A nanobody against an X8 domain-containing protein

Let's begin with the surface this nanobody covers on its target, an X8 domain-containing protein. Helices present a patch of leucine and isoleucine side chains, and neighbouring loops add charged ones. Every structure and binding effect here is computed, and none is measured.

The target reads: MTKYSISSIFILISMLNAGGENFNFANGMITMENPDSWCIAKPSASLEELNYNLIHACITHSCSMIEKDGDCYEPDTLYSHASRAMNRFYADHGKDEFFCNTFFRNSGLIVLSDPSYGSCKYD

The starting nanobody reads: QVQLQESGGGSVQAGGSLKLSCAASGRTFSILAMGWFRQAPGQDREFVATILFTGSTYYADSVKGRFTISRDNAKNTGYLQMNSLKPEDTAVYYCAASLRLSLDSTDRADYWGQGTQVTVSS

Co-folded model of the target and the binder:
């Protein structure tokens, strides 16, 4: 009889590492070095957090893509606009986790599926 | 909270000019859009102009080319320069502010001023 519980866990972890470039498990965290990641606002982010994030993401960069006539104006919601601006900021800073999590006061969320839609392309 | 106070209203003859001011106080850092709406007697409040924190501006078709919106972020003050005024511009003008990146309808306004009367005589 084979003891699968520990071996199954190690096999799953190995398959995750084989499917992802540099997945690491440190302090219960998964870290990413793959350019196929994006930053968006957490679904739970408050109006105040989204407002803060949008302003600070746009301080040093043009945010014309989320204004009227921009490719990411629709949907016209603070959540969508903040997420798109946060993602540009994140991408412009080398997709370093700090520029999605700590910089946005832990209201950012790193995702592994491309959140682009219609004409709105995330970086 | 944010408080808005309008000034600069008054009476002027057709073809004249007025400049409205809207001073914001309180948590003004959080304002993403400032704008102006107007309400004639018996009418709904209608959009006039908005300016975003980025400097981008938008106008109602009825005022394009005649009105100019601006803001001074250091003074937390928005302005509406109204030129070539017409009798149909007569209304109470309301300053509005939004915590969102749009302020083209009343449902997007999070804060309102008390209004200032503008009267344009023939």
């Amino acid at each position: 009889m084979t003891k699968y519980s520990i071996s199954s866990i190690f096999i799953l972890i190995s398959m995750l590492n084989a499917g992802g470039e540099n997945f690491n498990f440190a302090n219960g965290m998964i870290t990413m070095e793959n350019p196929d990641s994006w930053c968006i606002a957490k679904p739970s982010a408050s109006l105040e957090e989204l407002n803060y994030n949008l302003i600070h993401a746009c301080i040093t960069h043009s945010c014309s893509m989320i204004e009227k006539d921009g490719d990411c104006y629709e949907p016209d919601t603070l959540y969508s606009h903040a997420s798109r601006a946060m993602n540009r900021f994140y991408a412009d800073h080398g997709k370093d986790e700090f520029f999605c999590n700590t910089f946005f006061r832990n209201s950012g969320l790193i995702v592994l599926s491309d959140p682009s839609y219609g004409s709105c392309k995330y970086d | 909270q944010v408080q808005l106070q309008e000034s600069g209203g008054g009476s002027v003859q057709a073809g004249g000019s007025l400049k409205l001011s809207c001073a914001a106080s309180g948590r003004t850092f959080s304002i993403l859009a400032m704008g102006w709406f107007r309400q004639a007697p018996g009418q709904d409040r209608e959009f006039v102009a908005t300016i975003l924190f980025t400097g981008s501006t938008y106008y109602a078709d009825s005022v394009k080319g005649r009105f100019t919106i601006s803001r001074d972020n250091a003074k937390n003050t928005g302005y509406l320069q109204m030129n070539s005024l017409k009798p149909e511009d007569t209304a109470v003008y309301y300053c509005a502010a939004s915590l969102r990146l749009s302020l083209d309808s009343t449902d997007r306004a999070d804060y309102w001023g008390q209004g200032t009367q503008v009267t344009v005589s023939s």

Numbering runs sequentially along each chain, with no antibody scheme. Each design modifies the best nanobody so far, the current lead.

We start with S102H+R108P in CDR3. Both original residues engage target D76, S102 through a hydrogen bond and R108 through a salt bridge. Should this pair be adopted, the target is predicted to be held far more weakly. No reliable binding arrangement emerges. Replacing two partners of that aspartate is a plausible cause, though we cannot divide the blame.

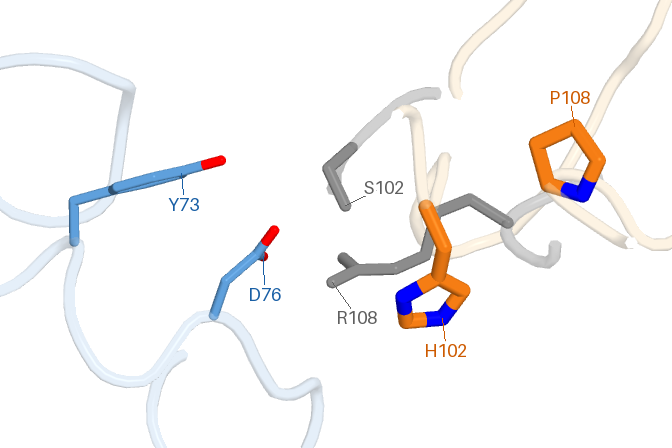
S102H+R108P is laid onto the earlier pose near target Y73 and D76, with old side chains gray, new ones orange and target residues blue. Here and below, any dashes link polar atoms that lie close in one sampled model; the text goes by what most predictions agree on, which may be fewer bonds.

Next comes F29L+R108D. F29, in CDR1, only grazes target I55, while R108 pairs with target D76. The computed verdict is improved binding, and this becomes the current lead. L29 brushes target N51 and I55, and D108 makes no lasting contact. Binder R100 now forms the salt bridge to target D76, which may explain why R108 can be spared.

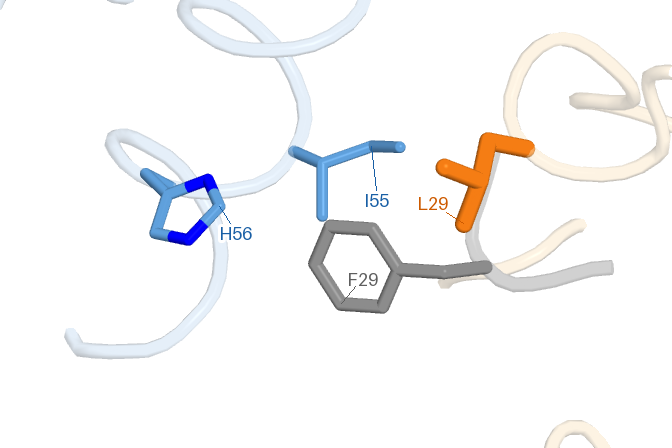
F29L is shown beside target I55 and H56.

Consider S30G+R100Q. In CDR1, S30 makes a backbone hydrogen bond to target N51, and in CDR3, R100 has that new salt bridge. This variant may well bind far less tightly than the current lead, the prediction says. It finds no convincing placement. Glutamine gives up the charge and glycine may loosen its loop, so either could be responsible.

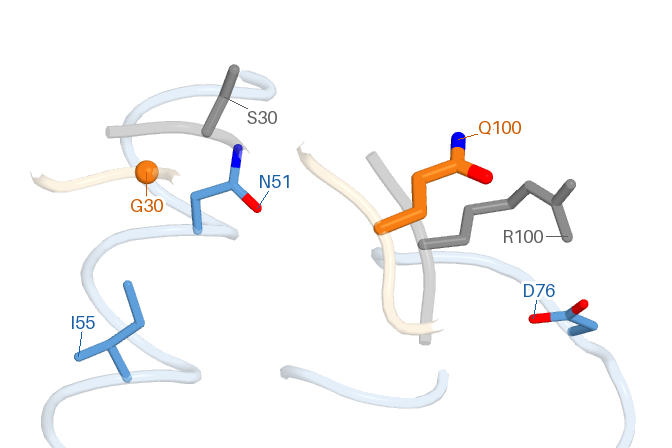
S30G+R100Q appears with target N51, I55 and D76.

Y58F+S102D changes a CDR2 tyrosine resting against target K68 and the serine bonded to target D76. With both adopted, we expect a far weaker hold. The modelled complex is too uncertain to read, but the new aspartate could repel the target's own.

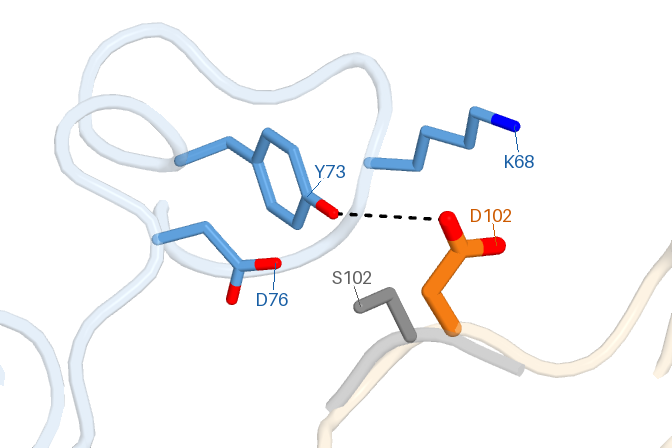
S102D is shown among target K68, Y73 and D76.

In Y58F+L99I, the same tyrosine changes along with a CDR3 leucine that skims target L78. The predicted verdict is sharply reduced binding, again without a dependable structure. The tyrosine hydroxyl might matter, or isoleucine's branching might disturb CDR3; the contacts don't settle it.

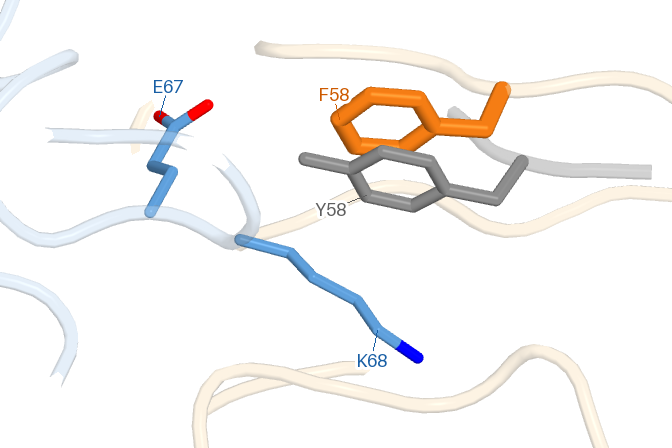
Y58F appears beside target E67 and K68.

Now take S102D, replacing just the serine that hydrogen bonds to target D76. Taken alone, it is predicted to bind far less tightly than the current lead. D102 finds a hydrogen bond to target Y73, but puts its negative charge close to target D76. Repulsion probably outweighs the new bond, and could suffice to explain the earlier Y58F+S102D result.

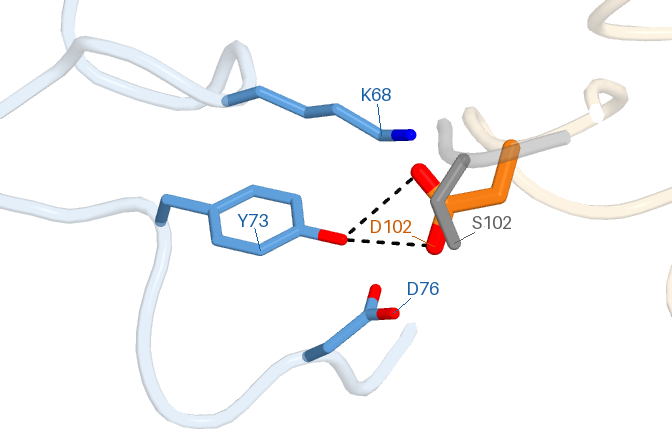
The single replacement S102D is drawn with target K68, Y73 and D76.

Y58W enlarges the ring lying against target K68. Should it be adopted, the modelled hold on the target weakens. Tryptophan still leans on that lysine, so the contacts offer no clear explanation.

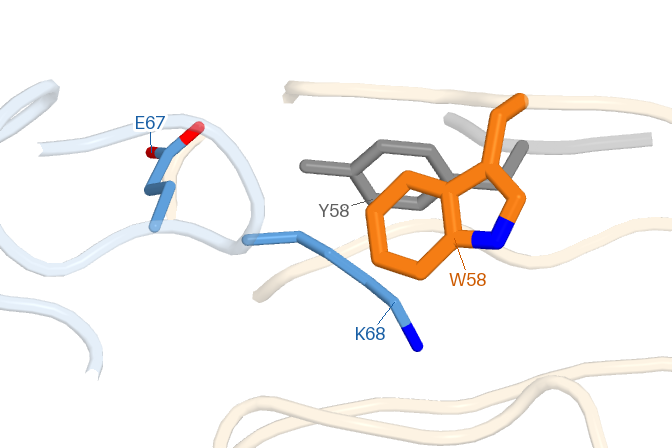
Y58W is shown with target E67 and K68.

Also in CDR2, L52Q replaces a leucine nestled against target E67. The computed verdict is greatly reduced binding. Glutamine hardly reaches that glutamate, although binder L32 gains contact with target N51 and binder S102 a hydrogen bond to target Y73. Nonpolar packing seems valuable here, even beside a charged residue.

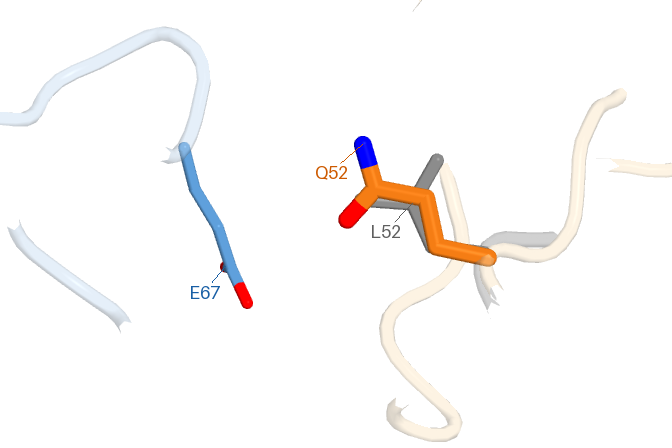
L52Q appears next to target E67.

R100H changes only the arginine paired with target D76. On its own, this variant may well bind far less tightly, by prediction. No trustworthy arrangement is found. Histidine is shorter and mostly uncharged at neutral pH, so it probably cannot maintain the salt bridge.

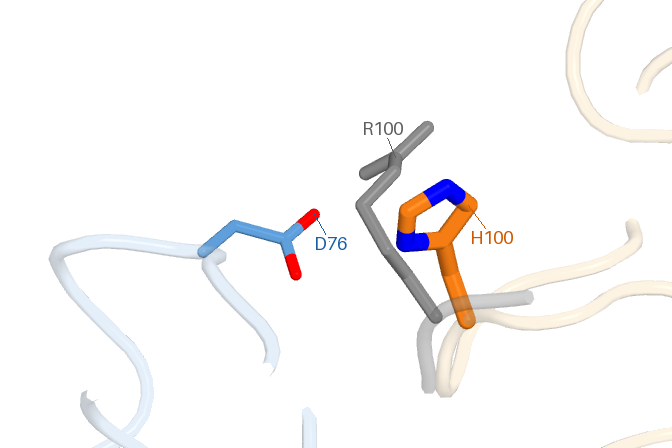
R100H is drawn beside target D76.

L29T+S102Y alters the leucine lightly touching target N51 and I55, and the serine bonded to target D76. Adopt these, and the target is expected to be held much more weakly. The binding geometry is unresolved. Tyrosine may be too bulky for the serine's place, but threonine could contribute too.

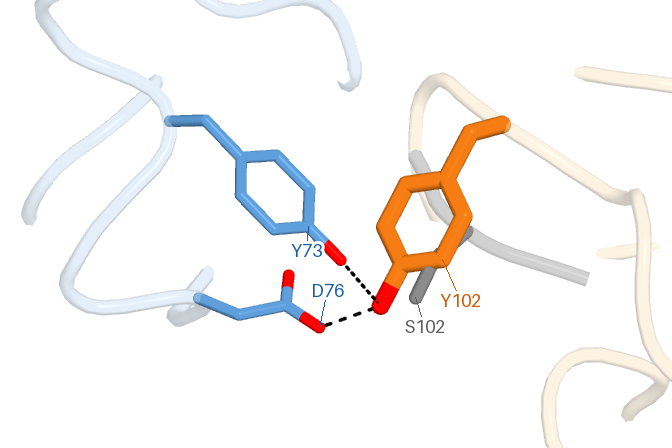
S102Y is shown near target Y73 and D76.

S30A removes a hydroxyl from the residue with the backbone hydrogen bond to target N51. The predicted verdict is improved binding, and we carry it forward in the current lead. The backbone bond survives, A30 sits against target I55, and binder L29 now settles onto target L47, E48 and N51. A small nonpolar side chain seemingly lets CDR1 fit the helical surface more closely.

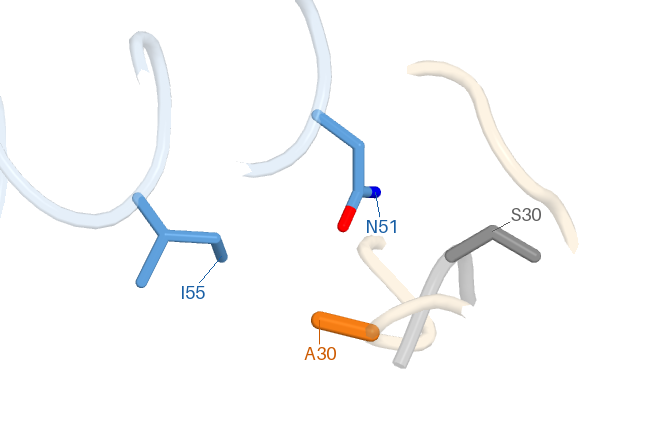
S30A appears with target N51 and I55.

A30R puts a long, charged side chain in place of that alanine beside target N51 and I55. By itself, it is modelled to bind far less tightly than the current lead. R30 keeps the backbone bond and presses on both residues, yet binder L29 loses its packing with target L47 and N51. The extra bulk probably unseats its neighbour.

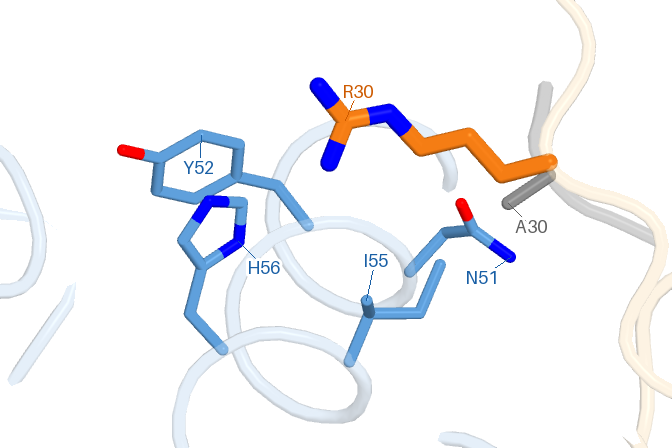
A30R is shown among target N51, Y52, I55 and H56.

L29F restores the original phenylalanine where leucine now meets target L47, E48 and N51. Should we go back, the predicted hold is weaker. F29 merely grazes target N51 and I55. This isolates a benefit of leucine, at least alongside binder A30, probably because it fits where the rigid ring does not.

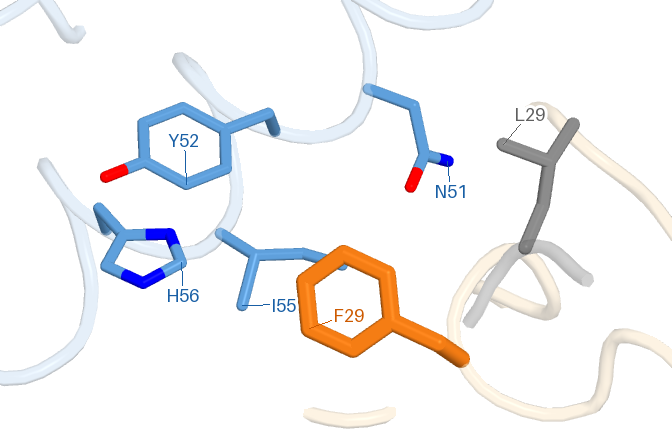
L29F is shown near target N51, Y52, I55 and H56, with the old binder laid onto the new pose.

L52R+S102R replaces the leucine against target E67 and the serine that touches target Y73 and bonds to target D76. The computed verdict is much reduced binding, with no credible placement. Arginine can complement acidic residues, but these positions may lack room for it, and we cannot separate the two effects.

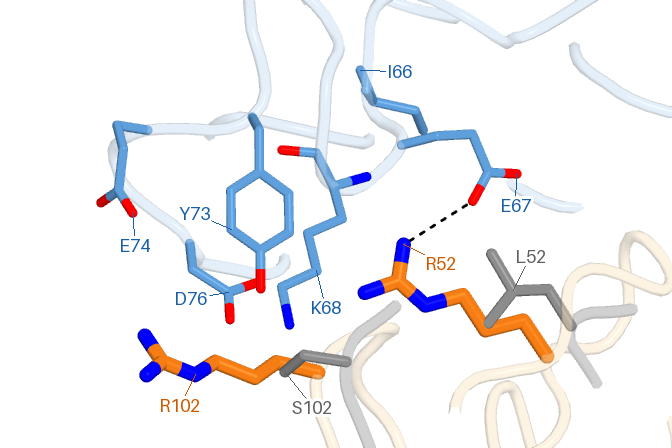
L52R+S102R appears with target I66, E67, K68, Y73, E74 and D76.

A30P+L101M changes the alanine at target N51 and I55, plus a CDR3 leucine lying against target L54, I66 and H81. In the prediction, this variant may well bind less tightly than the current lead. M101 keeps the same partners, and P30 retains the backbone bond while contacting target N51 and I55. Binder L29, however, loses its packing on target N51. Proline may shift CDR1, though methionine could share responsibility.

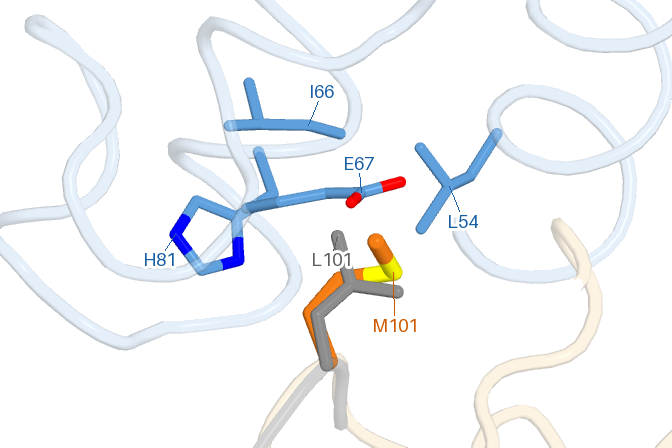
L101M is drawn among target L54, I66, E67 and H81.

The best design overall therefore carries F29L+S30A+R108D. It is predicted to bind far better than the start, with moderate confidence in its modelled interface.

Its sequence is: QVQLQESGGGSVQAGGSLKLSCAASGRTLAILAMGWFRQAPGQDREFVATILFTGSTYYADSVKGRFTISRDNAKNTGYLQMNSLKPEDTAVYYCAASLRLSLDSTDDADYWGQGTQVTVSS

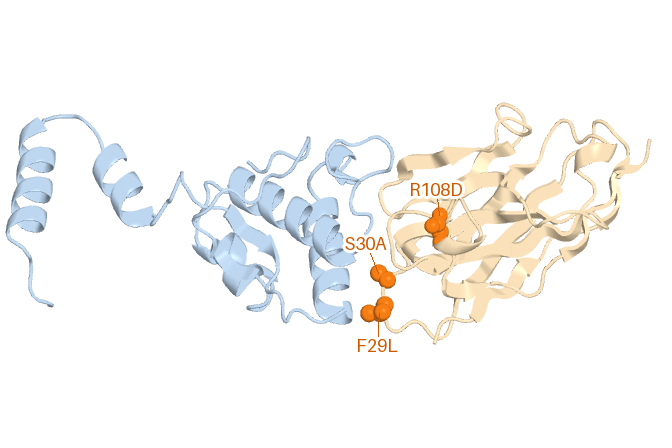
The whole final complex shows the target in pale blue and the binder in pale orange, with side chains that differ from the start as orange spheres.

So what does this target want? In CDR1, the predictions favor leucine at 29 and a small alanine at 30, fitted against target L47, E48, N51 and I55. Binder L32, F53 and L101 cover the hydrophobic patch, though the first two are never varied. In CDR2, they favor leucine at 52 against target E67 and tyrosine at 58 against target K68. Binder T54 and S56 hydrogen bond to that glutamate, and binder D104 pairs with that lysine, all three untested.

Around target D76, the predictions favor arginine at binder position 100 and a small hydrogen-bonding serine at 102. They discourage bulk at 30, phenylalanine at 29, glutamine at 52, tryptophan at 58 and aspartate at 102. Judge charge position by position, however: binder D108 also lies near target D76, and the best design tolerates it.